# Designing a nanobody against an archaeal DUF4398 protein

Target, a DUF4398 domain-containing protein from Archaea (possibly just one domain of it): MADEKGGKQMAAFLIKKGDYLSGLAVTHAQSAEHEKAKKLYLQAASWYKKAGAEEKKKGAISLAREQASLEQEADK

Starting nanobody: QVQLQESGGGLVQAGGSLRLSCAASGNISSVYLRGWYRQAPGKEREFVAAILWFGITTYADSVKGRFTISRDNAKNTVYLQMNSLKPEDTAVYYCASSLGRYWGQGTQVTVSS

Structure prediction before any mutation:
């Protein structure tokens, strides 16, 4: 069954979940809560993966890695 | 390596507007989050606004409704439109990538009463 409309609706739903988590992660990152922000970006990446949103997935993973690096710098 | 260059700062009367620009160069294909911070004399640097490369925005409560962050992907440039400026907005404004991993040199915004 090649229901393009149903497939677009599912992907948009999954992307919205990722987008919510990404926005929440930014809020924690600005408060220097780097571990929380990292976890939220990784959760967002998981939703983007399910949606087939490869570029958003890559971006969320990159943002998570940056939070891990900032956490190390803050601990020095 | 990413280089960030701010422009558009200056002196403006209270109630006025300014638009700040931040051009990025270097390894920009890996920069997914751009933002603005500011620092007034004698105060800690504070968050102003951020934008993800796909358009989700976040603002500090103190600027919400007055400031708008936007981006032009073709020019690799992020903007901060600052309306209804108050003397409290006086600060050096920094363009940032990755919430502080890369910084510009800053641009002075001075709002006089």
């Amino acid at each position: 069954m090649a229901d393009e409309k149903g497939g677009k609706q599912m992907a948009a739903f999954l992307i919205k979940k990722g987008d919510y988590l990404s926005g929440l992660a930014v809020t924690h990152a600005q408060s220097a809560e780097h571990e929380k922000a990292k976890k939220l970006y990784l959760q967002a990446a998981s939703w983007y993966k399910k949606a087939g949103a490869e570029e958003k997935k890559k971006g969320a993973i990159s943002l998570a890695r940056e939070q891990a690096s900032l956490e190390q710098e803050a601990d020095k | 390596q990413v280089q960030l260059q701010e422009s558009g700062g200056g002196l403006v009367q209270a109630g006025g507007s300014l638009r700040l620009s931040c051009a990025a160069s270097g390894n920009i294909s890996s920069v997914y989050l751009r933002g603005w911070y500011r620092q007034a004399p004698g105060k800690e640097r504070e968050f102003v606004a951020a934008i993800l490369w796909f358009g989700i925005t976040t603002y500090a409560d103190s600027v919400k409704g007055r400031f708008t962050i936007s981006r032009d992907n073709a020019k690799n440039t992020v903007y901060l439109q600052m309306n209804s400026l108050k003397p409290e907005d006086t600060a050096v404004y920094y363009c940032a990538s990755s919430l502080g991993r890369y910084w510009g040199q800053g641009t002075q915004v001075t709002v006089s009463s």

The site is helical and takes in target residues Asp19, Ser22, Gly23, Val26, Thr27, Gln30, Tyr41, Tyr48, Glu55, Lys56, Lys58, Gly59, Ala60, Ser62, Leu63, Glu66 and Leu70. Every structure and binding outcome here is a prediction, with no experimental measurement behind it.

Numbering runs sequentially along each chain and follows no antibody scheme. All substitutions are in the nanobody, whose binding loops are CDR1, CDR2 and CDR3. Each mutant is made from and compared with the parent, the best design so far. The first parent is the starting nanobody, which the prediction cannot place reliably on the target.

1. What's the predicted binding outcome of L33P+S98I? Result: a reduction. Proline restricts the CDR1 backbone at 33, while isoleucine replaces a small hydroxyl-bearing side chain in CDR3 with a branched hydrocarbon. Neither parent nor mutant has a dependable pose, so contacts cannot explain the drop.

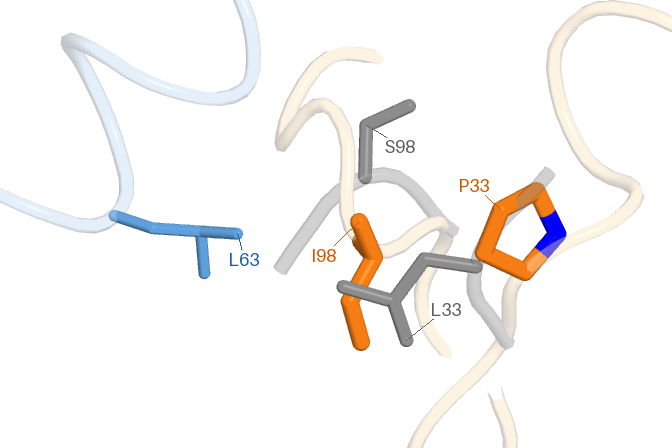
L33P+S98I near target Leu63, with the old binder laid onto the new pose; old side chains are gray, new ones orange and target residues blue. Only one of the repeated predictions is pictured each time, with dashes for its possible hydrogen bonds; the description keeps to bonds found in a majority of the models.

2. What's the predicted binding verdict on F54G+G55D+I56V? Result: unfavorable, weaker binding. Three consecutive CDR2 positions change, removing a ring, adding a negative charge and shortening a hydrophobic side chain. The binding mode stays unresolved, and no single substitution can be blamed.

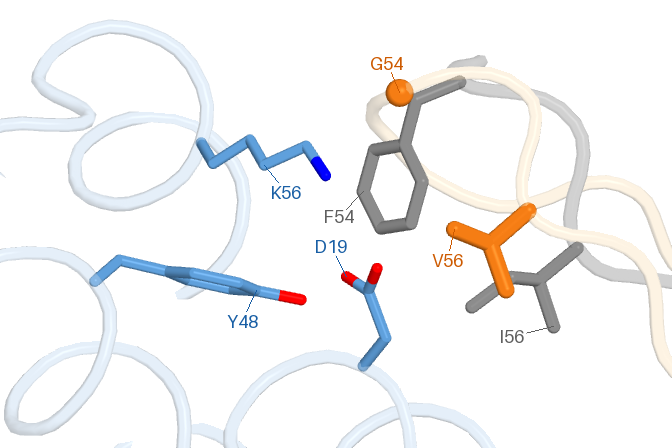
F54G and I56V with target Asp19, Tyr48 and Lys56.

3. Would the Y32H+I56E mutant be a stronger or a weaker candidate for binding the target? Result: weaker, the prediction suggests. CDR1 gets a smaller, more polar ring, and CDR2 trades a hydrocarbon for an acid. Charges are costly to bury, but the uncertain placement leaves open whether that happens here.

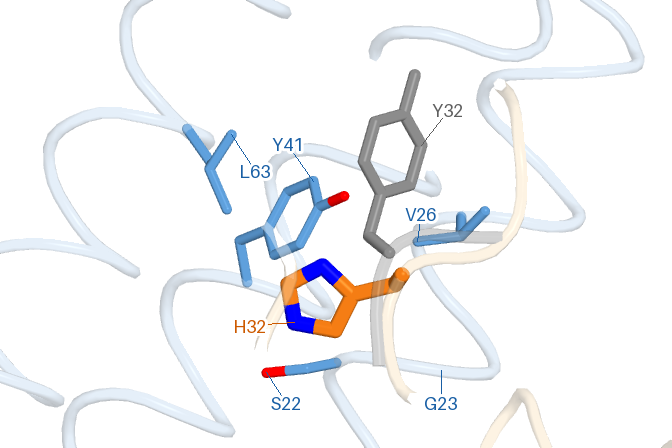
Y32H with target Ser22, Val26, Tyr41 and Leu63, the old binder laid onto the new pose.

4. Up, down, or flat: predicted binding after L52A+F54I? Result: down. Both CDR2 side chains stay nonpolar but shrink. Less surface for packing is a possible cause, though there are no trustworthy contacts to check it against.

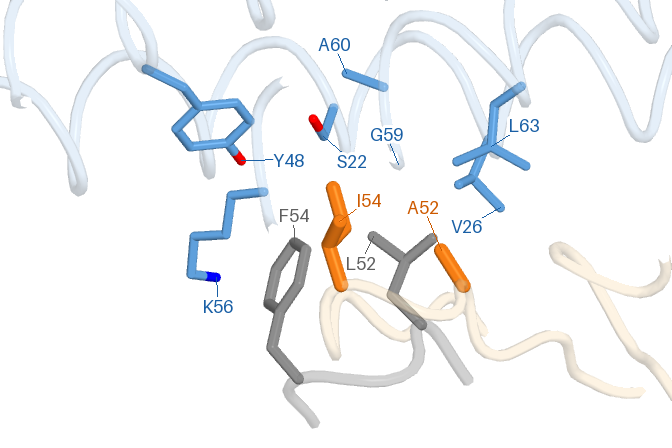
L52A+F54I with target Ser22, Val26, Tyr48 and Leu63.

5. What's the computed binding outcome of S98N+R101K? Result: a reduction. These CDR3 substitutions are mild, keeping 98 polar and 101 positive. The nanobody still finds no definite position, so the loss says little about how either residue would suit a formed interface.

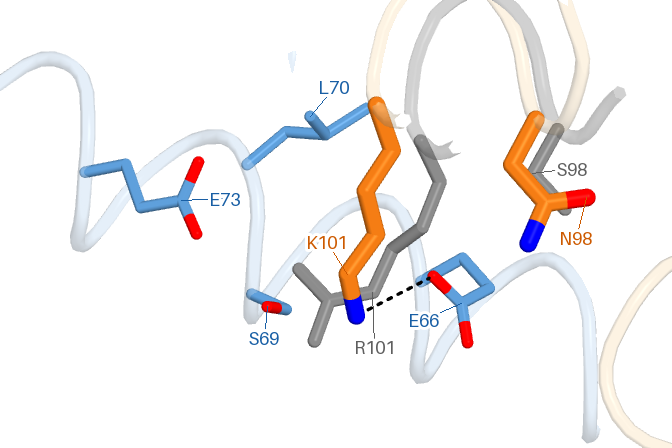
S98N+R101K with target Glu66, Ser69, Leu70 and Glu73.

6. What's the modelled binding verdict on T58N+L99Y+R101N? Result: unfavorable, weaker binding. CDR2 gains an amide at 58, while CDR3 gains an aromatic ring and loses its positive charge. The pose remains too uncertain to supply a reason.

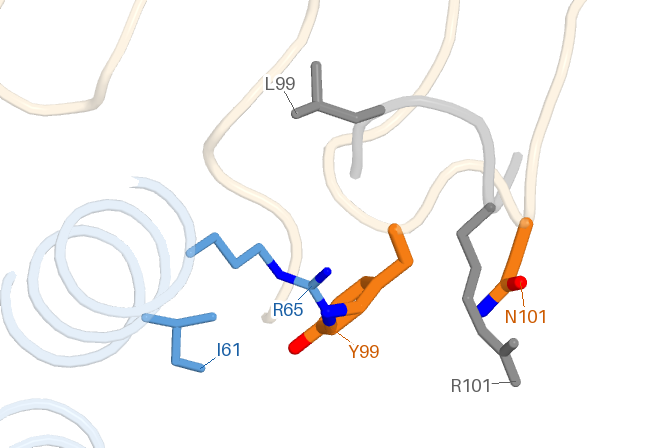
L99Y and R101N with target Ile61 and Arg65, the old binder laid onto the new pose.

7. Would L52Y+W53D make a stronger or a weaker candidate? Result: weaker, by prediction. In CDR2, a bulky phenol replaces leucine, and the large indole beside it becomes a short acid. Both shape and charge change, with no reliable interface to show which matters.

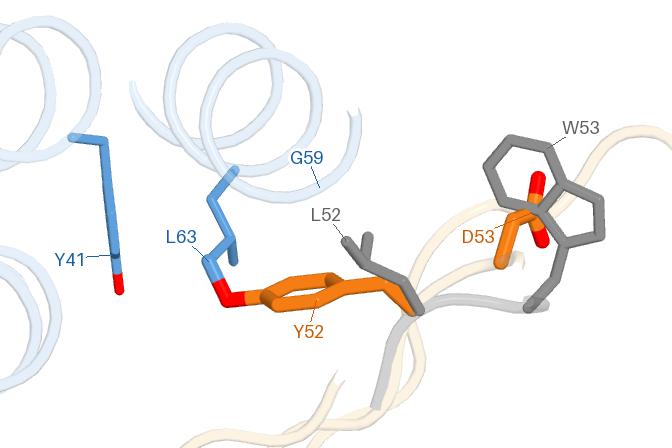
L52Y+W53D with target Tyr41, Gly59 and Leu63, the old binder laid onto the new pose.

8. Up, down, or flat: expected binding after Y32T+L33F+S98E? Result: down. The aromatic ring in CDR1 effectively moves one position along, and CDR3 gains a negative charge. Docking is again inconclusive, leaving the decline unexplained.

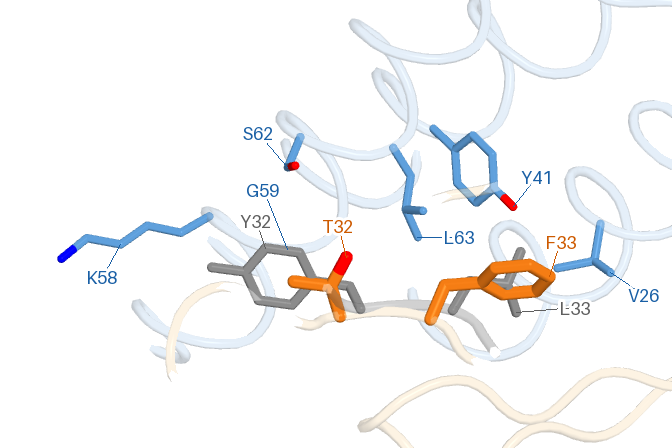
Y32T and L33F with target Val26, Gly59, Ser62 and Leu63.

9. What's the predicted binding outcome of A50I+R101S? Result: a reduction. Isoleucine adds bulk at the start of CDR2, and serine removes the reach and charge of CDR3's Arg101. No contacts can be assigned with confidence, and the starting nanobody remains the parent.

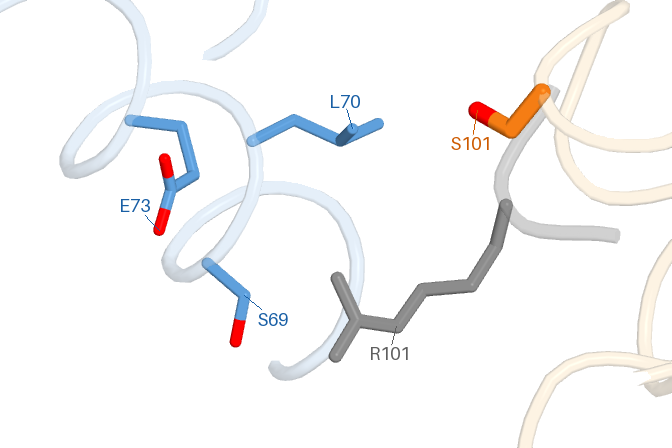
R101S with target Ser69, Leu70 and Glu73.

10. What's the computed binding verdict on W53F+G55T? Result: favorable, stronger binding. A credible pose appears where there was none. In CDR2, Phe53 rests against target Tyr48, Lys56 and Gly59, while Thr55 makes no lasting contact. Glycine leaves room on a helix face, and a phenyl ring may fit between the neighboring tyrosine and the lysine's hydrocarbon stem better than the larger indole. Thr55 could instead help by shaping the loop, so the credit belongs to the pair. This mutant becomes the parent.

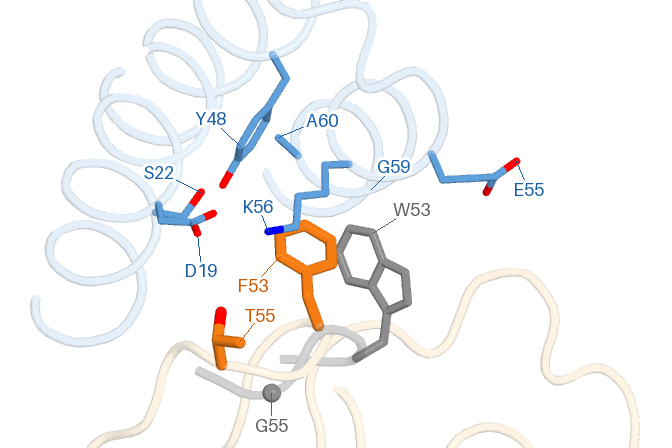
W53F+G55T with target Asp19, Tyr48, Lys56 and Gly59.

11. Would the Y32F+I56M+R101H mutant be a stronger or a weaker candidate? Result: weaker, the model suggests. In the parent, Tyr32 lies against target Gly59 and Ser62, Ile56 meets target Asp19, and Arg101 forms a salt bridge with target Glu66. The mutant drops the tyrosine hydroxyl, makes 56 more flexible and puts a shorter, mostly neutral residue at 101. Its pose is no longer reliable, and any of the three could be responsible.

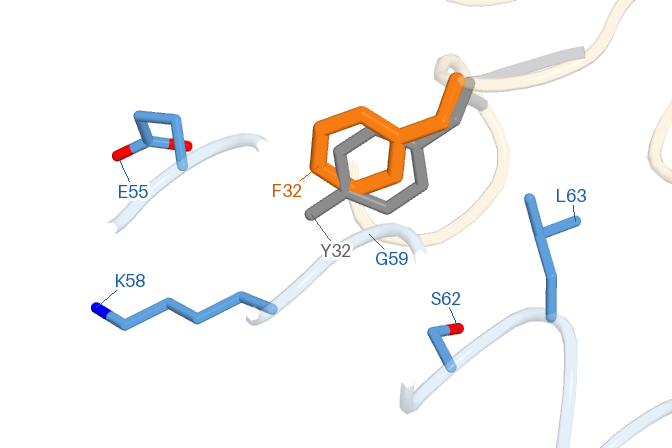
Y32F with target Lys58, Gly59, Ser62 and Leu63.

12. Up, down, or flat: predicted binding after L33G+L52N? Result: sharply down. The parent's Leu33 and Leu52 both press on target Val26 and Leu63, and Leu52 also reaches target Ser22. Glycine removes one side chain and asparagine makes the other polar. The mutant has no settled pose, plausibly because this hydrophobic patch loses its nonpolar partners.

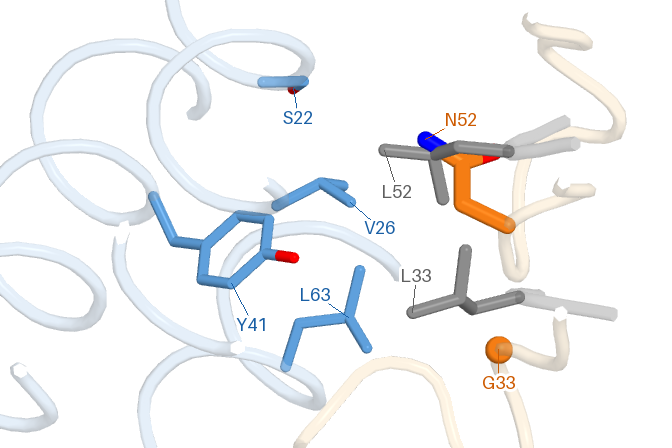
L33G+L52N with target Ser22, Val26, Tyr41 and Leu63.

13. What's the modelled binding outcome of F53D+I56G+R101P? Result: a large reduction. Aspartate replaces the ring nestled against target Tyr48, Lys56 and Gly59. Glycine removes the side chain touching target Asp19, and proline cannot form a salt bridge with target Glu66. The binding mode becomes uncertain, and even a possible attraction between Asp53 and target Lys56 apparently cannot offset the combined losses.

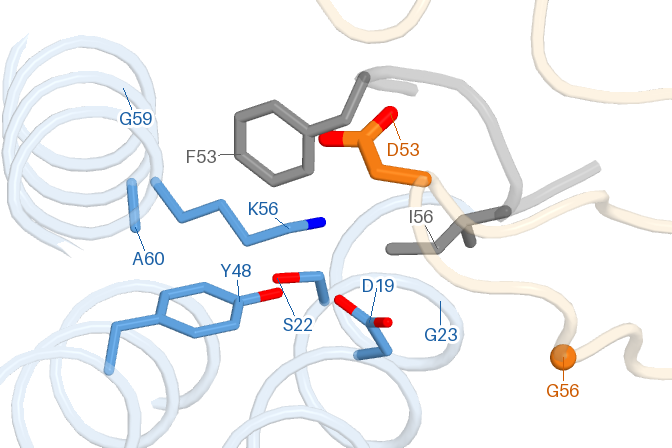
F53D and I56G with target Asp19, Tyr48, Lys56 and Gly59.

14. What's the predicted binding verdict on L33F+L52P+S98F? Result: unfavorable, much weaker binding. The leucines covering target Val26 and Leu63 are replaced, as is Ser98, which hydrogen-bonds to target Glu66. The mutant cannot be placed reliably. All the new residues are nonpolar, suggesting that hydrophobicity alone is not enough: the rings may crowd the interface, proline may distort CDR2, and Phe98 cannot replace the hydroxyl's bond.

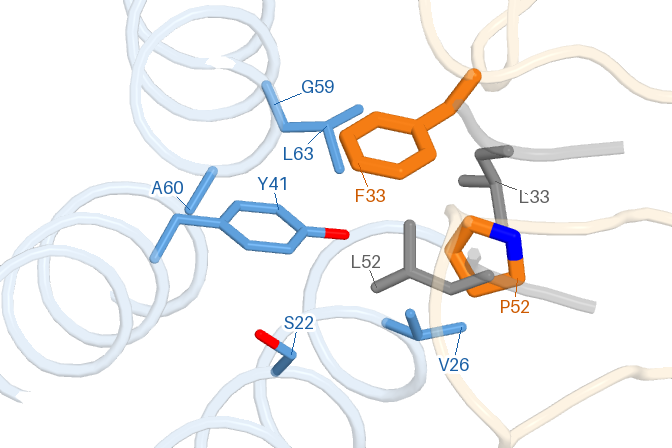
L33F and L52P with target Ser22, Val26, Tyr41 and Leu63.

15. Would T58V+R101K make a stronger or a weaker candidate? Result: stronger, by prediction. Thr58 only grazes target Val26, Thr27 and Gln30, whereas Val58 sits against target Val26. Swapping a hydroxyl for a methyl plausibly suits that nonpolar neighbor. Meanwhile, Arg101's salt bridge to target Glu66 dwindles to a glancing contact from Lys101, so the bridge seems dispensable here. Neither substitution is tested alone, and both pass into the new parent.

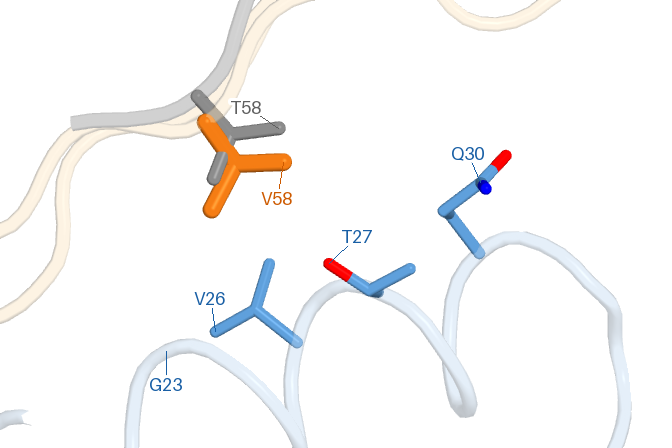
T58V with target Gly23, Val26, Thr27 and Gln30.

16. Up, down, or flat: computed binding after Y32S+F53R+S98N? Result: far down. Serine removes the ring lying on target Gly59 and Ser62. Arginine replaces the ring beside target Tyr48, Lys56 and Gly59, bringing a positive charge near that lysine. Asparagine alters the hydrogen-bond partner of target Glu66. No dependable pose survives; losing both rings is a likely cause, though not an isolated one.

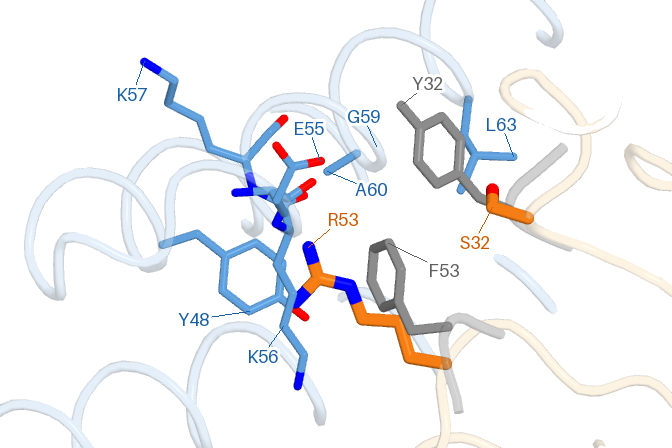
Y32S and F53R with target Tyr48, Lys56, Gly59 and Leu63, the mutant laid onto the earlier design's pose.

17. What's the expected binding outcome of F54G+S98N+G100S? Result: an improvement. Asn98 keeps Ser98's hydrogen bond to target Glu66 and also packs against that residue, perhaps thanks to its longer side chain. Positions 54 and 100 make no consistent contact before or after, and the nanobody's Leu99 loses its packing against target Gln30. All three substitutions enter the parent. F54G and S98N both appear in earlier losing mutants, a reminder that a group's outcome does not judge each member.

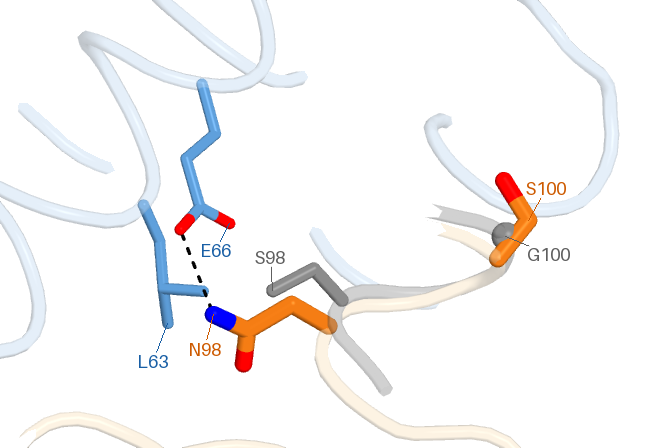
S98N and G100S with target Leu63 and Glu66.

18. What's the modelled binding verdict on I28T+R34T+L99G? Result: favorable, stronger binding. CDR1 positions 28 and 34 have no persistent target contact with either old or new side chains. In CDR3, Leu99 only brushes target Ala29 and Gln67, and Gly99 gives up even that. The contacts do not explain the gain, though reduced crowding or altered loop shape might. All three substitutions are kept.

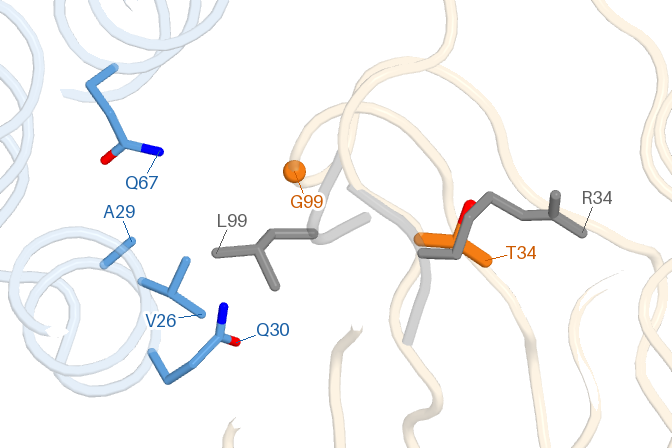
R34T and L99G with target Val26, Ala29, Gln30 and Gln67.

The best design overall is mutant 18, carrying I28T+R34T+W53F+F54G+G55T+T58V+S98N+L99G+G100S+R101K. It has a confidently modelled interface and is predicted to bind far better than the starting nanobody.

Final nanobody: QVQLQESGGGLVQAGGSLRLSCAASGNTSSVYLTGWYRQAPGKEREFVAAILFGTITVYADSVKGRFTISRDNAKNTVYLQMNSLKPEDTAVYYCASNGSKYWGQGTQVTVSS

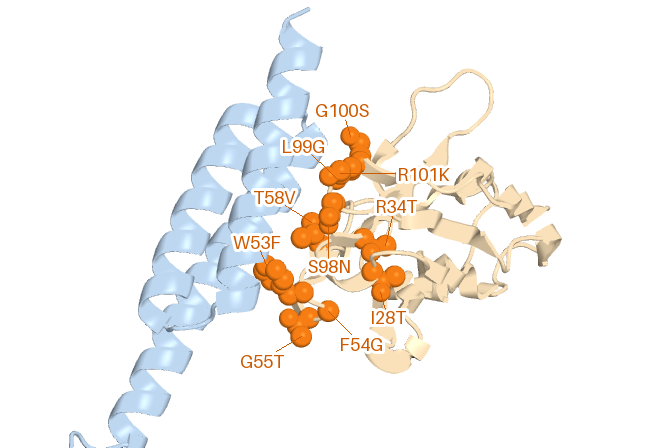
The final complex, with the target pale blue, the nanobody pale orange and side chains that differ from the start shown as orange spheres.

For this target, the predictions favor aromatic rings around target Gly59: the nanobody's Phe53 against target Tyr48, Lys56 and Gly59, and its Tyr32 against target Gly59 and Ser62. They also favor medium-sized aliphatic side chains. In the final model, Leu33 meets target Leu63, Leu52 meets target Ser22, Ile56 meets target Asp19, and Val58 meets target Val26.

The unchanged framework contributes too, with Tyr37 and Phe47 against target Gln30 and Tyr37 hydrogen-bonding to it. Position 98 seems suited to a compact polar residue. Asn98 bonds to target Glu66 when introduced, although its contact in the final model is packing against target Leu63. Glycine is tolerated at 54 and 99, and a salt bridge from 101 appears optional.

The predictions argue against charge at 53, stripping the ring from 32 or the side chain from 56, and replacing Leu33 and Leu52 with tiny, polar, aromatic or proline residues. Because every mutant combines substitutions, these preferences are inferences from groups of changes.